# Reshaping a minibinder against RecX

The target was the regulatory protein RecX from Gammaproteobacteria, or possibly one domain of it, and the starting design was a 70-residue helical minibinder. All structures and binding outcomes here were predicted in silico from a model and its scoring of the interface, and none was measured.

Target sequence: MTERDESSEPTMGEVRLTAMNLLARREHARDELRTKLLKRFGSEGERVKTVDQALARLEEQGLQSDERFTEAFVTARERQGKGPLRIAQELRQKGVSDSLVSLYLDEGDERWWDLANEVRRKRFGDAPVEAPKEKARQARFLQYRGFSHEQVREAIANAPRHP

Starting design: MSSSSRSEALREIESAYRDVVKAYREFRREVRRRGGSSSEEEGEDARIEERRFERALEILSIARKELRQQ

Computed backbone of the complex, before any changes:
């Protein structure tokens, strides 16, 4: 008889379909998806249980996967010119386990040195880099992009001396 | 799920499906336009993007099937 008894508590079906619409747009980390669902449906009472049950079923069916999310995220961020330290930080902030981060981000992979050099060249061009102030400026930029000290040092050392 | 809420969810899923199909067709037309002048990296990017379209259609097809079977 009360309005509260007739309130629109979300069903698992509603939560599940909302989650599937999100996943259809892109892969999501479990914690990322959980946060979005709790924001949409609320977090009081049975709502947390319903959201967690929907997430568990999606994971069981393979519709949500932290592993696929991690692979897709690394691929996308690398193509955006982000270095491995920043990518790892972002993955951990989204709740991806350290073991998964390590599996998809080998900071020693030579591709990160190649990427640091490419990112440097695109941003600063082929001008010679000899002045300490200019080296420091380029180093700060590459560090902000998330490249390691070694990757930054090598990228600057490999800058062309003459056009 | 209420009847009204299920109808809205089905409309949302069907709209998303149509949007993905449209974007996929445009993507494939663009890939054909760029054809043999594509770099190796551009070819890999296209394969990655194609997998994402196919995944989206798979998920939305499952959702649509579940809604229609209720």

The binder sat on RecX mainly through its second helix. Its A56, I59, L60, I62, A63 and L67 covered a nonpolar patch formed by the target's L17, M20, L23 and A24. Around this patch, binder D45, R55 and E66 made salt bridges with target R79, E27 and R16, respectively. R55 also hydrogen-bonded to the backbone of target G62 and L63, and lay near the positive charge of target R68. The binder's M1 rested on target E14 and L17.

Every change below was made in the binder. Each mutant was built from, and compared with, the best design up to that point, called the parent sequence.

## Mutant 1: E41L

E41, in helix 2, had no stable contact with the target. Replacing it with leucine was predicted to be harmless, and the parent sequence was kept. L41 found no partner either, which probably explains the neutral result. Elsewhere, binder I13 took over from M1 against target L17.

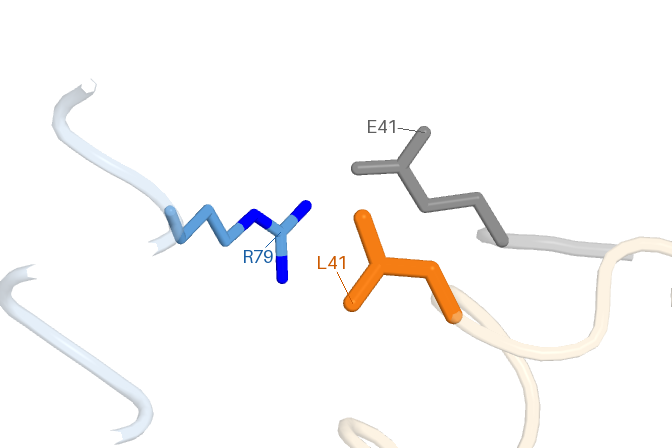
The E41L change near target R79, with the old side chain in gray, the new one in orange and the target in blue. These views use one predicted model apiece and draw its polar contacts as dashes; only those that persist from model to model count as bonds in the text.

## Mutant 2: E44L, A56E, A63E

In helix 2, E44 had no steady partner, while A56 lay against target A24 and A63 against target M20. This combination was predicted to be severely damaging and was dropped. The model could no longer place the binder reliably. Two carboxylates on a nonpolar face would be costly to strip of water, a plausible cause, although the three changes were not tested separately.

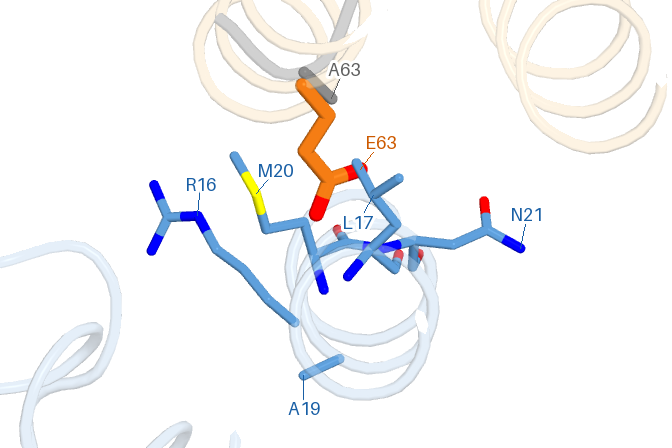
A63E, laid onto the parent's pose, with target R16, L17, A19, M20 and N21.

## Mutant 3: E66Y

E66, late in helix 2, formed a salt bridge with target R16. Tyrosine here was predicted to weaken binding greatly, so glutamate stayed. No dependable binding mode remained. As this was a lone change, the loss traced to position 66, and it suggested that the charge pair helped anchor this end of the helix. The ring's bulk may also have hurt.

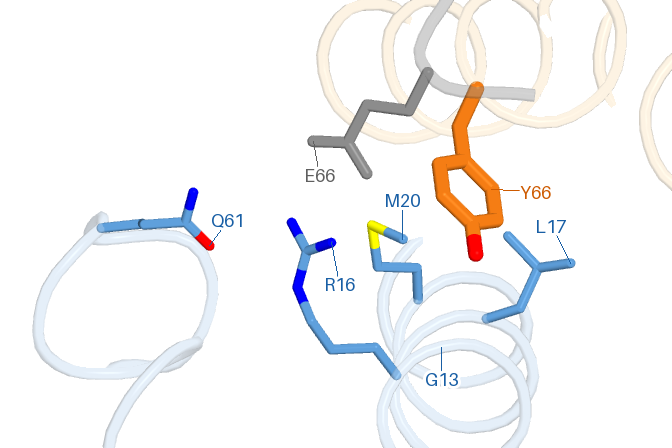
E66Y with target G13, R16, L17, M20 and Q61.

## Mutant 4: D19R

D19 sat in helix 1 and made no lasting contact with RecX. The arginine mutant was superior by the score and became the parent sequence. R19 did not engage the target either. Binder I13 replaced M1 on target L17, and binder E41 gained a backbone hydrogen bond to target R79. Any benefit was presumably indirect, and the contacts did not clearly explain it.

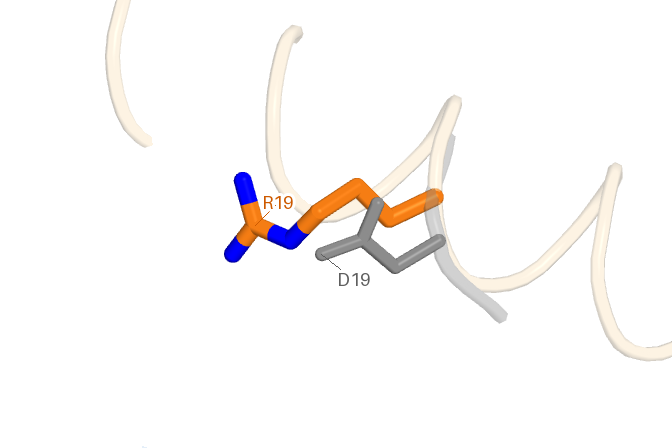
D19R, with no target residue close enough to be drawn.

## Mutant 5: E41L, D45H, I48L

These positions ran along one side of helix 2. E41 had the backbone hydrogen bond to target R79, D45 formed a salt bridge with that arginine, and I48 only grazed target T75 and R79. Together the changes were predicted to strengthen binding greatly, and all three were carried forward.

L41 now lay against target E78 and R79, H45 against R79, and L48 against E71 and T75. Binder E42 supplied a new salt bridge to R79, while binder R55 lost its bridge to target E27. Long charged side chains have nonpolar stems, and covering those of the target while keeping a charge partner for R79 probably improved the fit. No single change could be credited, and E41L alone had been neutral in the starting design.

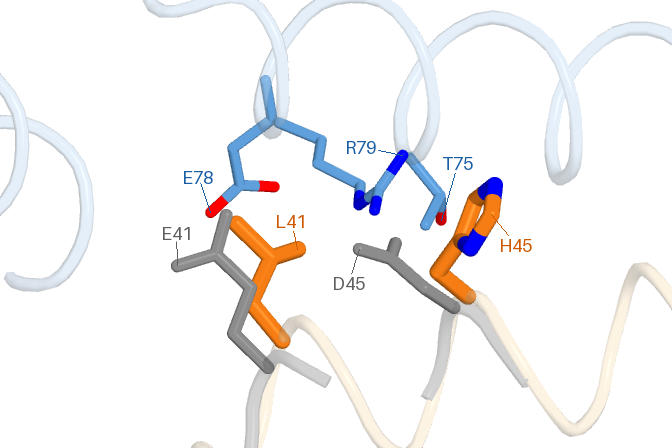
E41L and D45H, with the old binder laid onto the new pose, beside target T75, E78 and R79.

## Mutant 6: L41V, A56K, E66L

L41 covered target E78 and R79, A56 touched target A24, and E66 paired with target R16. The mutant was far inferior by the score and was discarded.

The binder shifted on the target. V41 lost steady contact, L66 merely brushed R16 and M20, and binder E42 came away from R79. K56 still touched A24 and added a hydrogen bond to the backbone of target R25. Losing salt bridges at both ends of the interface likely outweighed that gain.

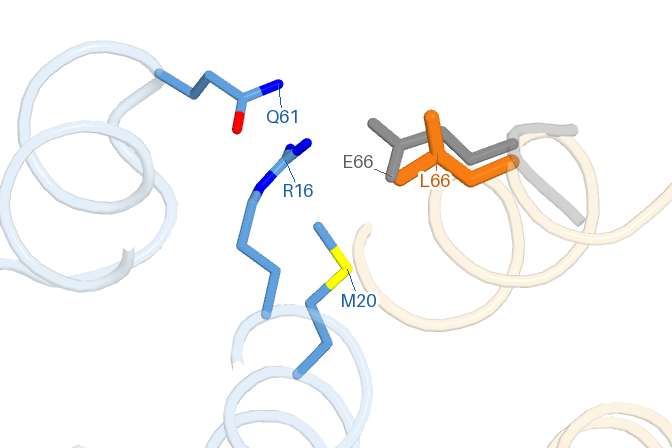
E66L with target R16, M20 and Q61.

## Mutant 7: R55Q, A56M, E58P

In the middle of helix 2, R55 lay near the like-charged target R68, A56 met target A24, and E58 skimmed target L63. This set was predicted to be very harmful, leaving the parent sequence in place. The complex had no trustworthy arrangement. Proline lacks the backbone NH that a helix needs, and methionine may have crowded A24, so the result said little about glutamine at 55.

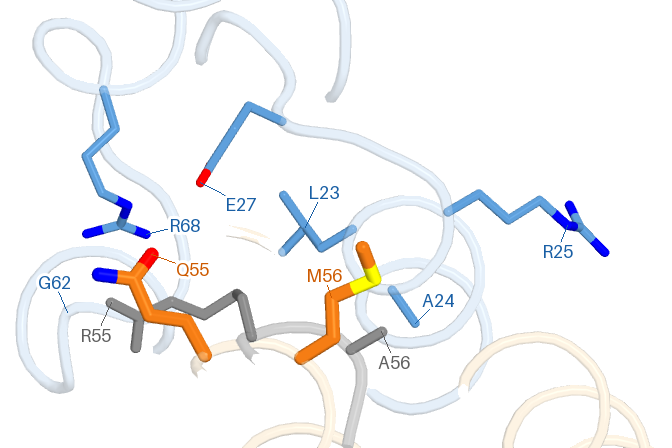
R55Q and A56M with target L23, A24, R25, E27, G62 and R68.

## Mutant 8: E58S, A63L, L67Y

E58 lightly touched target L63, while farther along helix 2, A63 rested on target M20 and L67 on target L17. The changes were predicted to weaken binding and were not kept.

S58 had no steady contact. The new leucine at 63 reached both L17 and M20, but Y67 only grazed target G13 and L17, and binder I62 lost its contact with target L63. Binder R55 regained its original salt bridge and hydrogen bonds. The larger side chains may have disturbed a close fit over the nonpolar patch.

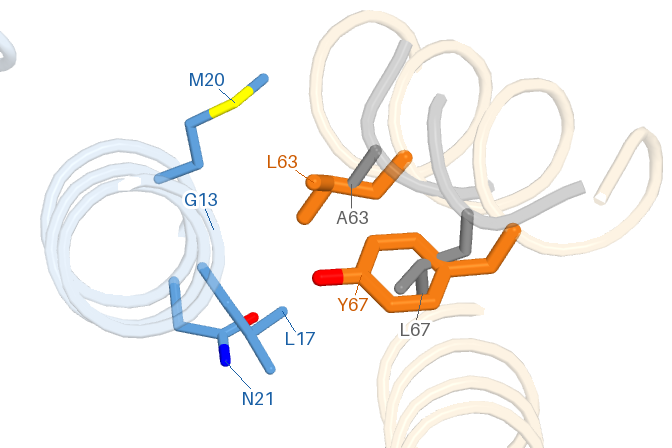
A63L and L67Y with target G13, L17, M20 and N21.

## Mutant 9: H45Q, A56Y, I59E

H45 lay against target R79 and A56 against target A24, while I59 spanned target M20, L23 and A24. The prediction was heavily damaging, and the parent sequence stood. The model found no convincing placement. A charge at the center of the nonpolar patch and a large ring in place of alanine were both likely culprits, and the effect of H45Q could not be separated from theirs.

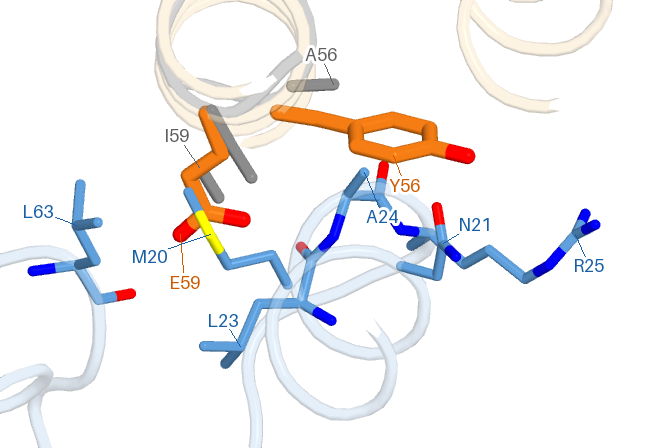
I59E and A56Y, laid onto the parent's pose, with target M20, N21, L23, A24, R25 and L63.

## Mutant 10: A9V

A9, in helix 1, was in marginal contact with target L17. Valine was predicted to be harmful, so alanine was retained. Despite its greater size, V9 made no steady target contact. Its branched side chain suits a helix less well than alanine does, which may have mattered, but the contacts offered no clear explanation.

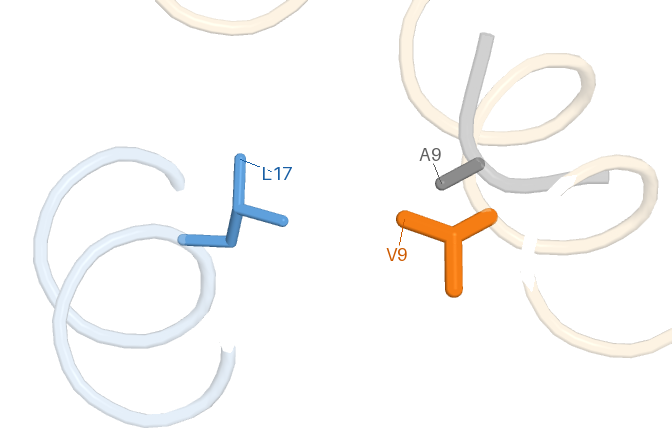
A9V beside target L17.

## Mutant 11: E42D

E42, in helix 2, both lay against target R79 and formed a salt bridge with it. Aspartate was predicted to be tolerated, without displacing the parent sequence. D42 kept the salt bridge but lost the packing, suggesting that charge mattered more than length here.

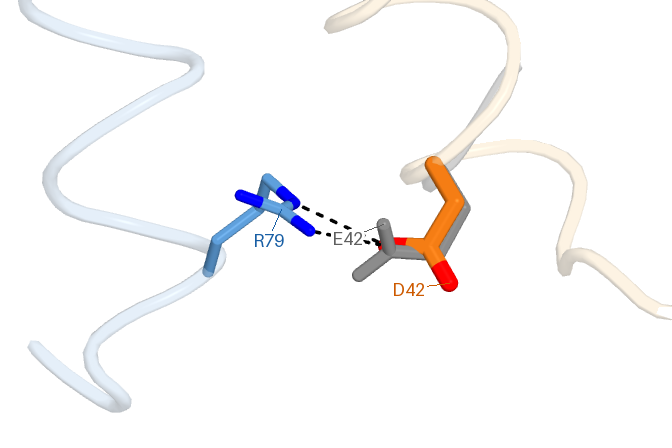
E42D beside target R79.

## Mutant 12: E44M, R55S, A63E

In helix 2, E44 and R55 each faced a like charge, target E71 and R68 respectively, and A63 sat on target M20. The mutant was predicted to weaken binding sharply and was set aside. No reliable complex emerged, even with two potential repulsions removed. A63E had also appeared in mutant 2, making a carboxylate against M20 the leading suspect, though it was never tested alone.

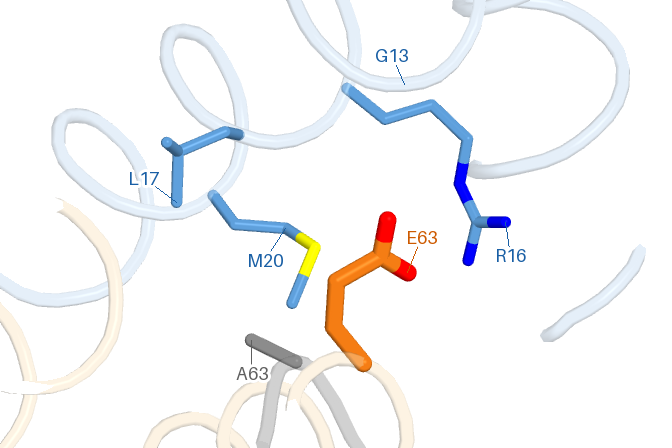
A63E with target G13, R16, L17 and M20.

## Mutant 13: R55I

R55, midway along helix 2, held its positive charge close to target R68. Isoleucine was predicted to be advantageous, and this mutant became the parent sequence.

I55 packed against R68, and binder R51 gained a hydrogen bond to that residue's backbone, although binder R52 lost contact with target R26. The likely benefit was the exchange of a repulsion for nonpolar contact. Glutamine and serine had also removed the charge, but they were polar and came with other changes that could have masked any gain.

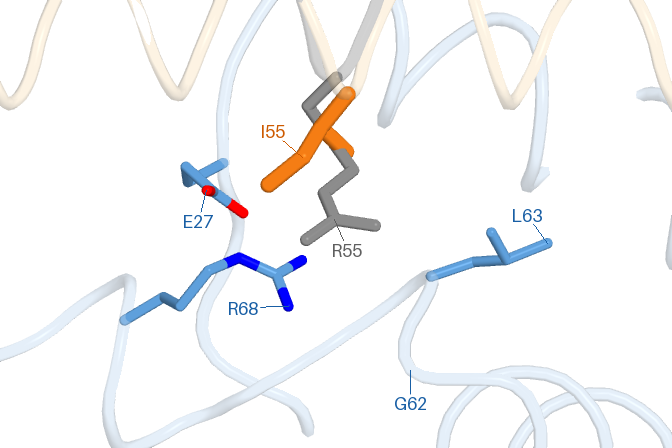
R55I with target E27, G62, L63 and R68.

## Mutant 14: E58R

E58, in helix 2, was at the fringe of target L63. The arginine mutant was comparable by the score and was not adopted. R58 lay against L63 and hydrogen-bonded to the backbone of target Q61. These contacts may have been too exposed to water to add much.

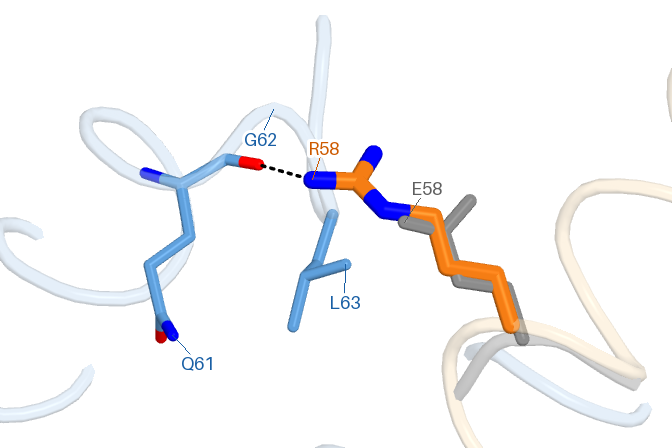
E58R with target Q61, G62 and L63.

## Mutant 15: R6W, S15A, I62N

R6 and S15, in helix 1, had no stable target partners, whereas I62, in helix 2, touched target M20 and L63. The mutant was inferior by the score, so none of its changes was kept.

W6 reached target E14, and A15 made no steady contact. N62 still touched L63 but lost M20, as did the neighboring binder A63. Uncovering this methionine probably cost more than the tryptophan added, though the grouped changes left that uncertain.

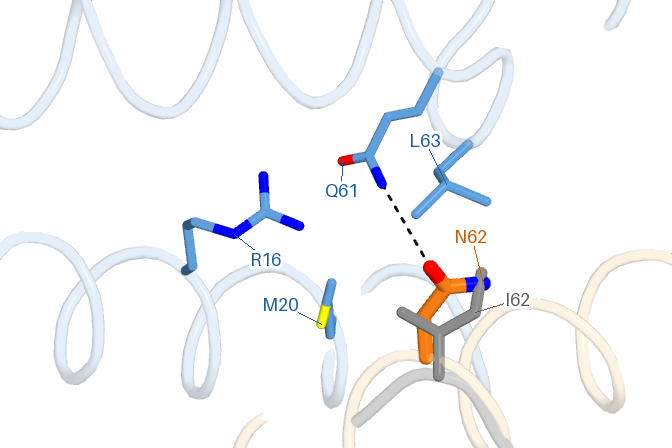
I62N with target R16, M20, Q61 and L63.

## Mutant 16: E40R

E40, in helix 2, had no persistent contact with RecX. Reversing its charge was predicted to be harmless, and the parent sequence was unchanged. R40 formed a salt bridge with target E78 but also approached target R111, and binder R51 lost its hydrogen bond to the backbone of target R68. The gains and losses may have canceled.

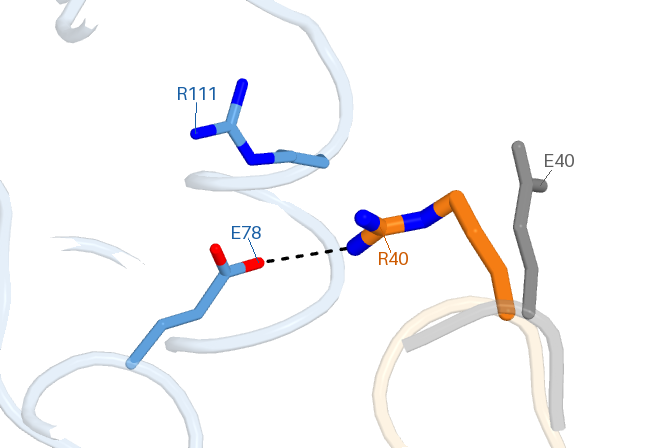
E40R with target E78 and R111.

## The resulting design

The best design was mutant 13, which carried D19R, E41L, D45H, I48L and R55I. It was far superior to the starting design by the score, and its interface was predicted with confidence.

Final sequence: MSSSSRSEALREIESAYRRVVKAYREFRREVRRRGGSSSELEGEHARLEERRFEIALEILSIARKELRQQ

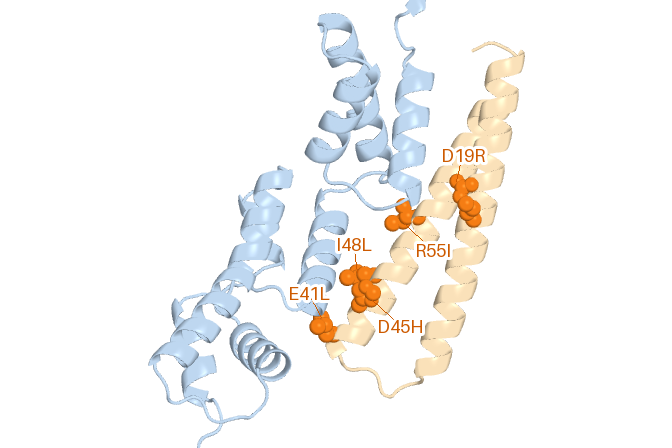
The whole final complex, with the target in pale blue, the binder in pale orange and the side chains that differ from the start as orange spheres.

## What RecX wants from a binder

The predictions favored one long helix with a nonpolar face over target L17, M20, L23, A24 and L63. Binder I59, L60, I62 and L67 supplied aliphatic side chains, while A56 and A63 supplied small ones. Every mutant that replaced either alanine fared worse, though always alongside other changes.

Farther along the site, the predictions favored uncharged packing against the target's long polar side chains: I55 on R68, and the group of L41, H45 and L48 on E71, T75, E78 and R79. They also favored an acid at each end, with binder E66 pairing with target R16 and R57, and glutamate or aspartate at 42 pairing with R79. Binder R47 and R51 added salt bridges to target E71, but were not varied.

The predictions argued against replacing the acid at 66 and against a positive charge at 55. Less directly, they disfavored charged or polar residues on the nonpolar face, bulk at 56 and 63, and proline within the helix. Extra contacts from the rim positions 40 and 58 brought no predicted gain.